# Reading a nanobody interface on a bacterial SH3 domain

A leucine sits in a loop near the C-terminus of our target, an SH3 domain-containing protein from Actinomycetes, with several aspartates a little earlier in the chain. Against this site we set a 118-residue nanobody. Every structure and binding outcome here comes from computation, and none is measured.

Target sequence: MAGSRVSRKVLRTVGMSLAAVGLAAGANLVTATAGSAAAAISCSGWGHSNKDAGEGYSKGTYALKTGPYAACGNVGGGQTYSGTHLYYHCYVINDYGNSWTYARIDGSSAAGWFSDDNLDDGGALAPC

Starting nanobody: QVQLQESGGGLVQAGGSLRLSCAASGSTLSGYNVGWYRQAPGKEREFVAAISRSGGTDYADSVKGRFTISRDNAKNTVYLQMNSLKPEDTAVYYCAVRVGRGGRRFYWGQGTQVTVSS

Computed backbone of the complex, before any changes:
């Protein structure tokens, strides 16, 4: 059974100690080489549920993604434009510390992950 | 920049009710989605309830049917009505708005203690 991997639940770095990381010389460097373990990024297996966690609007031409990373594929029918209305389900913080909302386009069955940077209100309030 | 102040916490017997308030200053809340979160000692902060800027609401399963979030934009305040309180609801309650890029920034209030005695 080789499916076990570093789980996304290993990293939950929301909080106060952020300034203590990475400032000291000789601290464990978060290098691009460690971040280049992008092969550890999974575009599937992120849990979500519809928690009715708000609604908002896309700020532009973007796509719903199959996982909470820009490198993940696009969901079919998931393209947005400025002003596209979305219903939010819940959010996650991905392995890079970026917030993504699982959302459905209003009037469509298309649902997927959307960067909170691309939402006019910053995304869902309820975590997945 | 928005500042949030929670109030209305206290000691209550199980089965009782409290109403928490989240008053904002420095900005109006009418343009924000607002959430309530709670943190019990030794536990991670957890989501309780949210109200969108359009008035849509959501609740954690553990509080659904007992808690009601509402907003009064004229008073620049969001409320959490907590009914049928249980000892498990004991926590510091925080209100928050999401701001900034990436949604990683929350502006939090200072918190209000809710203690439910059995």
């Amino acid at each position: 059974m080789a499916g076990s991997r570093v789980s996304r639940k290993v990293l939950r770095t929301v909080g106060m100690s952020l300034a203590a990381v990475g400032l000291a010389a000789g601290a464990n460097l978060v290098t691009a080489t460690a971040g280049s373990a992008a092969a550890a990024i999974s575009c599937s297996g992120w849990g979500h549920s519809n928690k009715d966690a708000g609604e908002g609007y896309s700020k532009g031409t973007y796509a719903l993604k199959t996982g909470p990373y820009a490198a993940c594929g696009n969901v079919g029918g998931g393209q947005t434009y400025s002003g596209t209305h979305l219903y939010y389900h819940c959010y996650v913080i991905n392995d890079y510390g970026n917030s993504w909302t699982y959302a459905r386009i209003d009037g469509s069955s298309a649902a997927g992950w959307f960067s909170d940077d691309n939402l006019d209100d910053g995304g869902a309030l309820a975590p997945c | 920049q928005v500042q949030l102040q929670e109030s209305g916490g206290g000691l209550v017997q199980a089965g009782g009710s409290l109403r928490l308030s989240c008053a904002a200053s420095g900005s109006t809340l009418s343009g924000y989605n607002v959430g309530w979160y709670r943190q019990a000692p030794g536990k991670e902060r957890e989501f309780v309830a949210a109200i969108s800027r359009s008035g849509g609401t959501d609740y954690a399963d553990s509080v659904k049917g007992r808690f009601t979030i509402s907003r009064d934009n004229a008073k620049n305040t969001v409320y959490l009505q907590m009914n049928s309180l249980k000892p498990e609801d004991t926590a510091v309650y925080y209100c928050a708005v999401r701001v900034g890029r990436g949604g990683r920034r929350f502006y939090w209030g200072q918190g209000t203690q809710v203690t439910v005695s059995s």

Numbering runs sequentially along each chain and follows no antibody scheme. In the starting model, the binder's Asn33, Ala50 and Arg98 lie against that leucine, the target's Leu125, while binder Tyr37 hydrogen-bonds to its backbone. The binder's Arg53 and Arg98 form salt bridges with the target's Asp120 and Asp116, respectively.

Each mutant carries one substitution in the nanobody and is compared with the baseline, the best design up to that point.

## CDR3 and CDR1 around the target's Leu125

Q: Is the Phe106 to Asp mutant, in CDR3, predicted to bind the target more strongly?

A: No, it appears to bind more weakly, and the baseline stays. Phe106 only grazes the target's Tyr91 and Leu125. The mutant yields no reliable pose, so we cannot read its contacts, but a carboxylate is plausibly a poor neighbor for those largely nonpolar side chains.

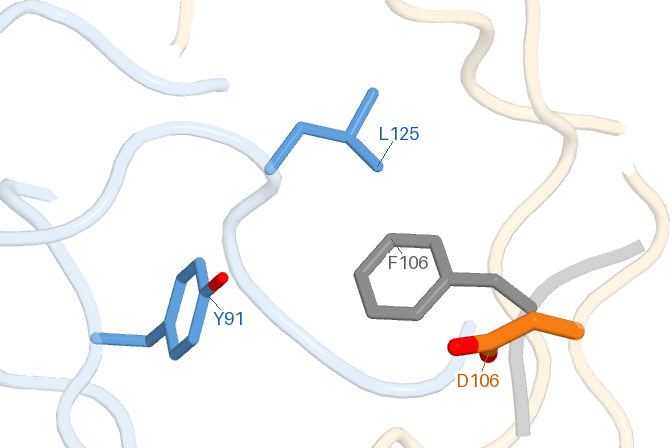
Phe106 to Asp near the target's Tyr91 and Leu125, laid onto the earlier pose, with the old side chain gray, the new one orange and target residues blue. Throughout, dashed lines are the polar contacts of just the one model drawn; the text goes by what most predictions agree on, which may be fewer bonds.

Q: What would you predict for target engagement after Asn33 to Phe, in CDR1?

A: Probably weaker engagement, so we keep Asn33. Its amide hydrogen-bonds to the target's Asp121 while the residue rests against Leu125. Phenylalanine is bulkier and its ring cannot make that bond. Either difference could matter, since this mutant also has no trustworthy pose.

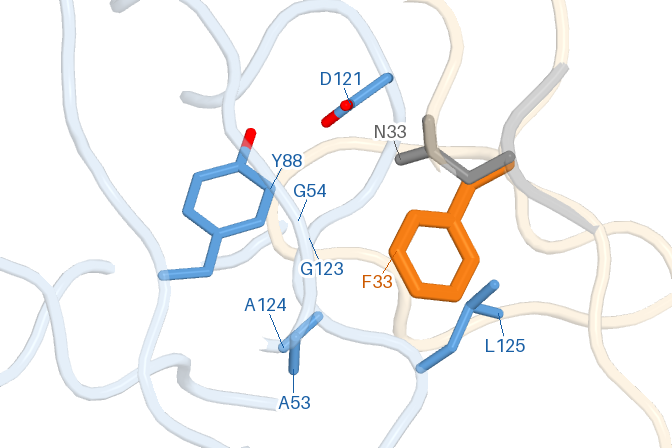
Asn33 to Phe, laid onto the earlier pose, near the target's Asp121, Gly123 and Leu125.

Q: True or false: does Arg98 to Lys, in CDR3, change predicted binding very little?

A: False; predicted binding improves greatly, and this becomes the baseline. Lysine keeps arginine's salt bridge to the target's Asp116, its hydrogen bonds to Ser99 and the Ala124 backbone, and its contact with Leu125. It now rests against Gly122 instead of bonding to that backbone.

The pose also moves. Binder Asn33 gains a bond to the target's Gly123 backbone, binder Arg53 meets target Asp121, and binder Phe106 settles against target Tyr91, although binder Gly102 loses its backbone bond to target Asp117. The slimmer cation may let the whole nanobody seat better.

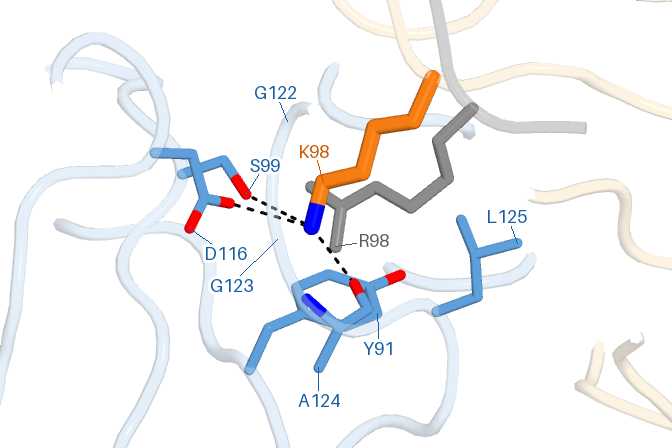
Arg98 to Lys among the target's Ser99, Asp116, Gly122, Ala124 and Leu125.

Q: Does the Phe106 to Tyr mutant hold on to the target more tightly?

A: Seemingly not; its modelled grip loosens, and Phe106 stays. In this baseline the phenyl ring lies against the target's Tyr91 and Leu125, whereas tyrosine only brushes them in a shifted pose. Together with the aspartate result, this suggests that the spot disfavors polar groups, even an added hydroxyl.

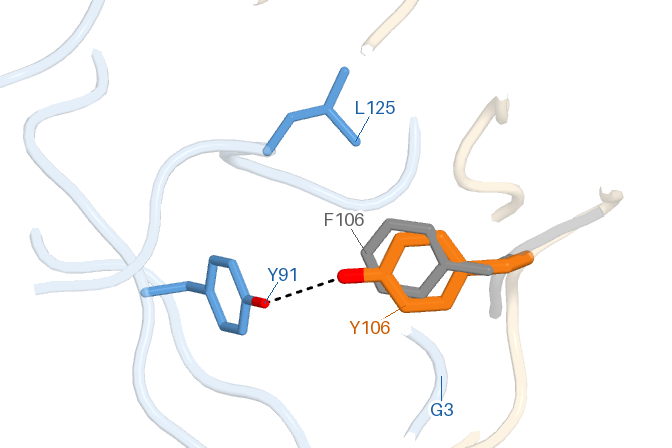
Phe106 to Tyr beside the target's Tyr91 and Leu125, with the old binder laid onto the new pose.

## CDR2 and the target's acidic loops

Q: What does Arg53 to Tyr do to binding?

A: It weakens predicted binding, so Arg53 remains. Tyrosine preserves contact with the target's Asp121 but gives up the salt bridge to Asp120. Elsewhere, binder Asn33 loses its bond to the target's Gly123 backbone and binder Phe106 comes away from target Leu125. The cost may therefore lie in how a rigid ring disturbs the fit, and we cannot simply blame the missing charge.

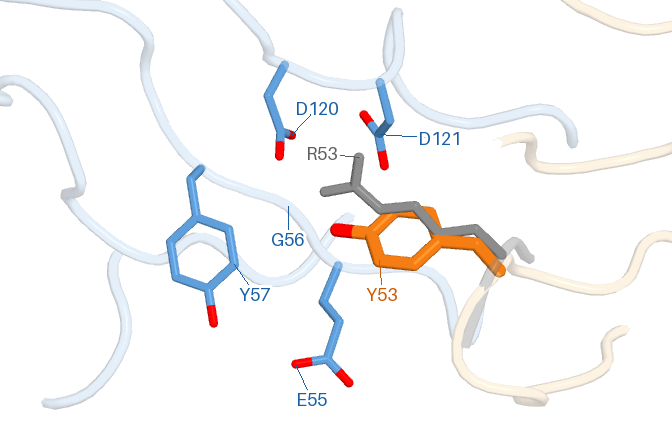
Arg53 to Tyr near the target's Asp120 and Asp121.

Q: Where does the Asp58 to Ser mutant stand relative to the baseline?

A: Far ahead in predicted binding, and we carry it forward. Binder Asp58 hydrogen-bonds to the target's Ala53 backbone, but it also presses against the target's Asp52, putting like charges together. Serine keeps the Ala53 bond and adds one to the backbone of target Lys51. The likely gain is relief from repulsion with no sacrifice of hydrogen bonding.

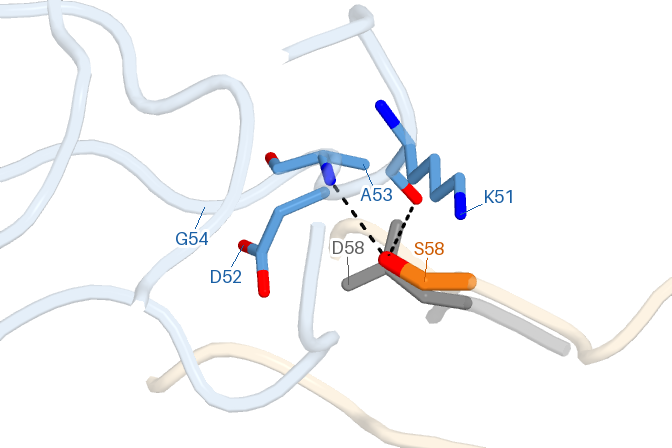
Asp58 to Ser beside the target's Lys51, Asp52 and Ala53.

## CDR3 beside the target's Asp116 and Asp117

Q: Is the Arg104 to Thr mutant predicted to bind more strongly?

A: Yes, it appears to bind more strongly, and it becomes the baseline. Arg104 has no stable contact with the target at this stage. Threonine nestles against the target's Asp116 and hydrogen-bonds to the backbones of Asp116 and Asp117. It also bonds to Asp117 through both its hydroxyl and its own backbone. A short polar group in the right place can apparently do more than a long, mobile cation, even beside acids.

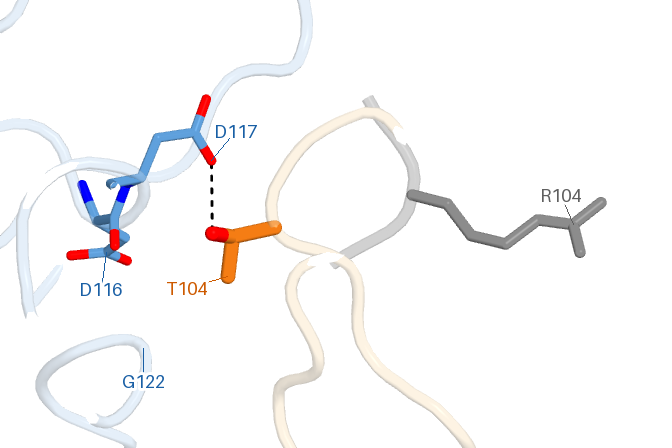
Arg104 to Thr by the target's Asp116 and Asp117, with the old binder laid onto the new pose.

Q: What consequence for target engagement would you predict from Lys98 to Asn?

A: Probably weaker engagement; Lys98 is retained. Asparagine bonds to the target's Gly122 backbone and still touches Gly122 and Leu125, but lysine's links to Asp116, Ser99, Ala124 and Tyr91 disappear. The pose shifts, and binder Thr104 loses part of its hold on target Asp116 and Asp117. A short, neutral amide seems unable to span this site.

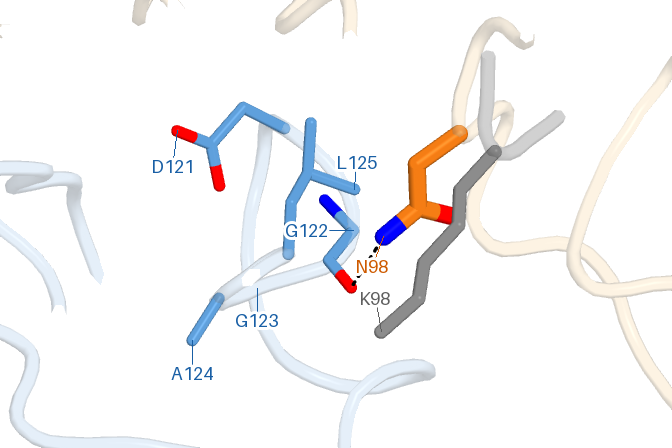
Lys98 to Asn near the target's Gly122, Ala124 and Leu125, with the old binder laid onto the new pose.

## CDR1 and CDR3 against the target's C-terminal loop

Q: True or false: does Gly35 to Tyr, in CDR1, leave predicted binding nearly unchanged?

A: False; predicted binding deteriorates sharply, and we keep the glycine. Gly35 only skims the target's Leu125. The new ring reaches target Tyr91, and in the shifted pose binder Tyr37 bonds to Tyr91, binder Ser52 touches target Leu125, and binder Arg53 bonds to the target's Asp120 backbone.

However, binder Asn33 loses its bonds to target Asp121 and Gly123, and Tyr37 releases the Leu125 backbone. Glycine probably leaves room that the target's loop needs, and the new contacts do not repay those displaced.

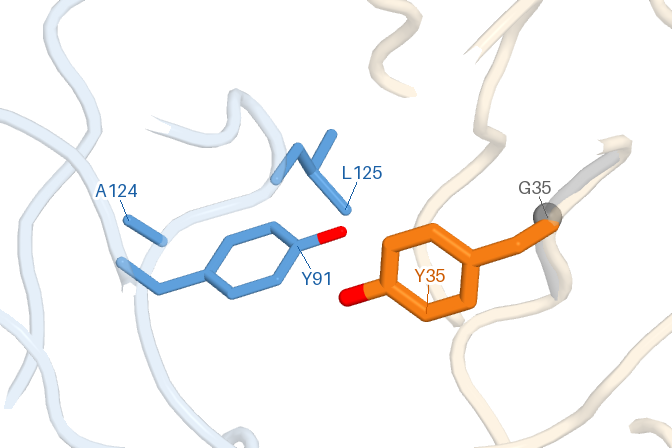
Gly35 to Tyr near the target's Tyr91 and Leu125, with the old binder laid onto the new pose.

Q: Does the Lys98 to Thr mutant hold the target more tightly?

A: Seemingly not; its modelled grip loosens greatly, and the baseline stands. Threonine bonds to the target's Asp121 backbone and touches Gly122 and Leu125, but like asparagine it misses Asp116 and Ser99. Binder Arg53 loses its salt bridge to target Asp121, and binder Thr104 again sheds contacts. Both short replacements point to a need for reach and charge.

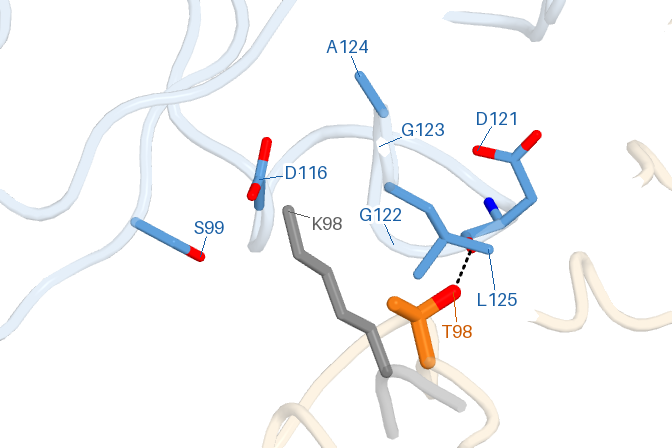
Lys98 to Thr among the target's Ser99, Asp116, Asp121, Gly122 and Leu125.

## Along the CDR2 loop

Q: What does Arg53 to Glu do to binding?

A: It weakens predicted binding, so we discard it. In the present baseline, arginine forms salt bridges with the target's Asp120 and Asp121. Glutamate forfeits these and brings a negative charge close to Asp121, so repulsion is a likely cause. Binder Lys98 also loses touch with target Tyr91.

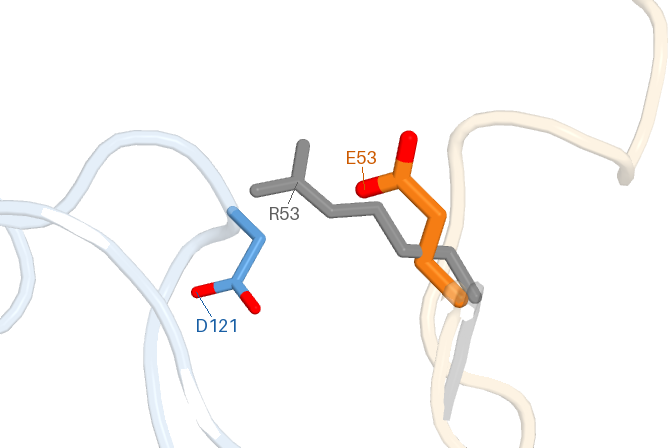
Arg53 to Glu beside the target's Asp121, with the old binder laid onto the new pose.

Q: Where does the Ser52 to Met mutant stand against the baseline?

A: About level in predicted binding, and the serine stays. Binder Ser52 is in faint contact with the target's Ala53 and Gly54, while methionine lies against target Asp52, Gly54 and Leu125. Binder Ser54 gains contact with target Glu55, but binder Lys98 loses target Tyr91. These changes may cancel out.

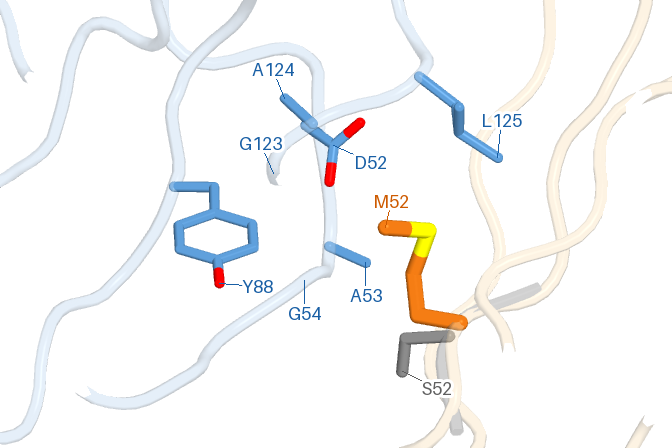
Ser52 to Met near the target's Asp52, Ala53, Gly54 and Leu125.

Q: Is the Arg53 to Leu mutant predicted to bind more strongly?

A: No, it appears comparable, and the baseline is unchanged. Leucine loses the salt bridges and hardly reaches the target's Asp121, while the pose shifts and binder Ser54 meets target Glu55. So positive charge seems dispensable here. The trouble with glutamate and tyrosine more likely comes from what they introduce, a like charge or a bulky ring.

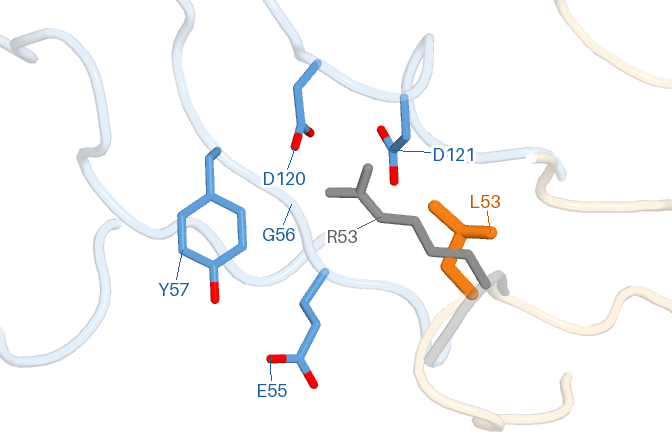
Arg53 to Leu near the target's Glu55, Asp120 and Asp121.

Q: What would you predict for engagement after Thr57 to Asn?

A: Probably no real change, so Thr57 stays. Both side chains just brush the target's Ala53, and binder Ser54 again picks up target Glu55 without evident benefit. This position seems too peripheral for the exchange to matter.

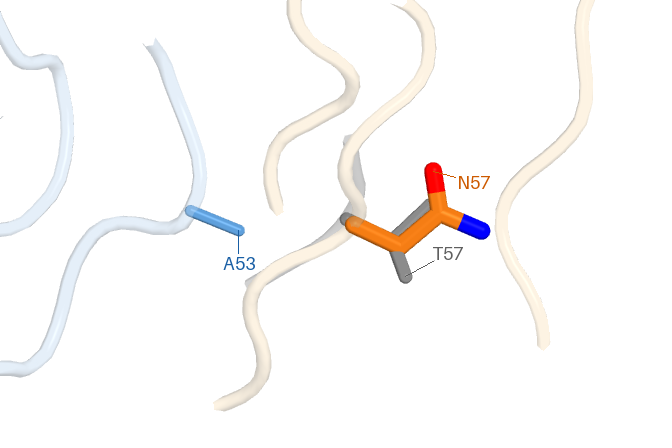
Thr57 to Asn beside the target's Ala53.

## The CDR3 loop and its base

Q: True or false: does Gly103 to Ala change predicted binding very little?

A: True, and we keep Gly103. Glycine and alanine alike make only glancing contact with the target's Asp117. The added methyl apparently fits but finds nothing useful to do.

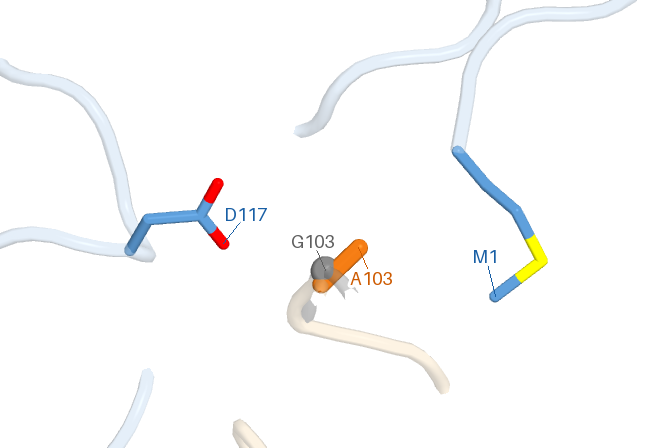
Gly103 to Ala near the target's Asp117.

Q: Does the Lys98 to Arg mutant, a reversion, hold on more tightly?

A: Seemingly not; its modelled grip loosens greatly, so lysine stays. Arginine keeps the links to the target's Asp116, Ser99, Ala124 and Leu125 and even bonds to the Gly122 backbone. Yet contact with target Tyr91 goes, and binder Thr104 loses its packing against target Asp116 and its backbone bond to Asp117.

These contacts only partly explain so large a drop. Reach and charge appear insufficient, and the broad guanidinium group may fit less well than lysine's compact tip.

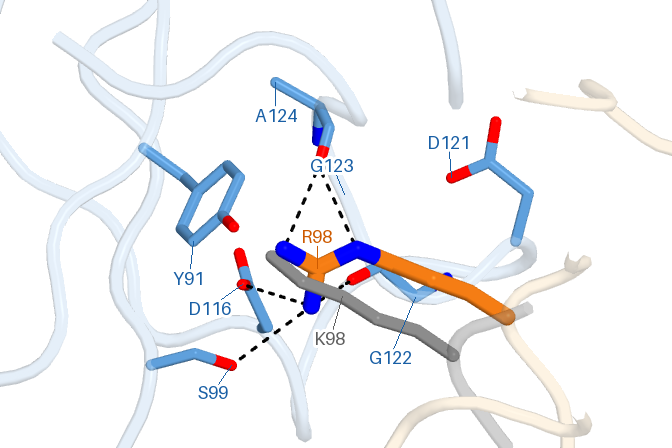
Lys98 to Arg among the target's Tyr91, Ser99, Asp116, Gly122 and Ala124.

Q: What does Phe106 to Pro do to binding?

A: It greatly weakens predicted binding and is not kept. Where the phenyl ring rests on the target's Tyr91 and Leu125, proline makes no lasting contact. The pose moves, costing binder Arg53 its bridge to target Asp121, binder Lys98 its contact with Tyr91, and binder Thr104 its backbone bond to target Asp117. Proline probably both removes useful nonpolar surface and constrains the base of CDR3.

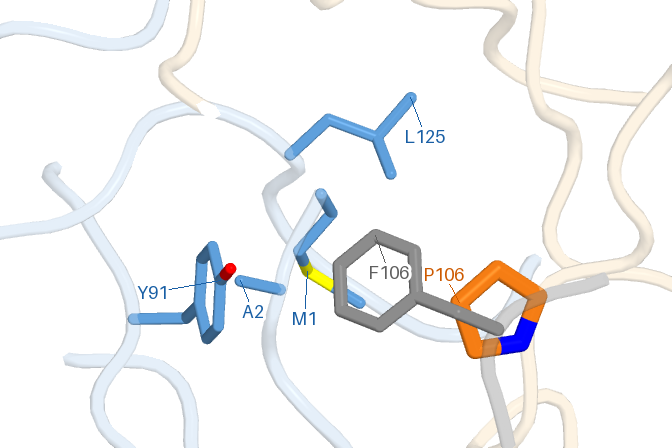
Phe106 to Pro near the target's Tyr91 and Leu125.

## The whole interface

The best design combines Arg98 to Lys, Asp58 to Ser and Arg104 to Thr. It is predicted to bind far better than the starting nanobody, and its interface is modelled with confidence.

Final nanobody: QVQLQESGGGLVQAGGSLRLSCAASGSTLSGYNVGWYRQAPGKEREFVAAISRSGGTSYADSVKGRFTISRDNAKNTVYLQMNSLKPEDTAVYYCAVKVGRGGTRFYWGQGTQVTVSS

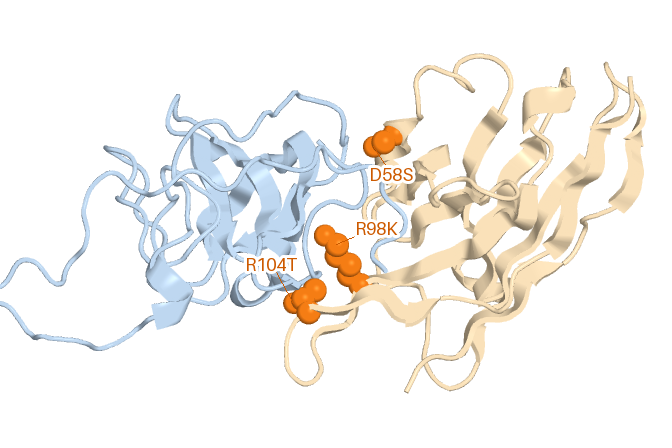
The final complex, with the target pale blue, the binder pale orange and the side chains that differ from the start as orange spheres.

What does this target want from a binder? The predictions favor enclosing its Leu125, here with the binder's Asn33, Phe47, Ala50, Lys98 and Phe106, while binder Tyr37 bonds to the leucine's backbone. Tyr37, Phe47 and Ala50 are never varied, so their roles rest on the models alone.

At binder position 98, the predictions favor lysine, long and positive but slim, reaching the target's Asp116 and Ser99. They favor small hydroxyl side chains at 58 and 104, bonding to the target's Ala53 backbone and to its Asp116 and Asp117, respectively. They also prefer a plain phenyl ring at 106, a hydrogen-bonding asparagine at 33 and the space glycine leaves at 35. Binder position 53 accepts arginine or leucine, and positions 52, 57 and 103 tolerate the substitutions tried.

On the binder, the predictions argue against acids at 53 and 58, which face target aspartates, against aromatic rings at 33, 35 and 53, and against polar groups or proline at 106.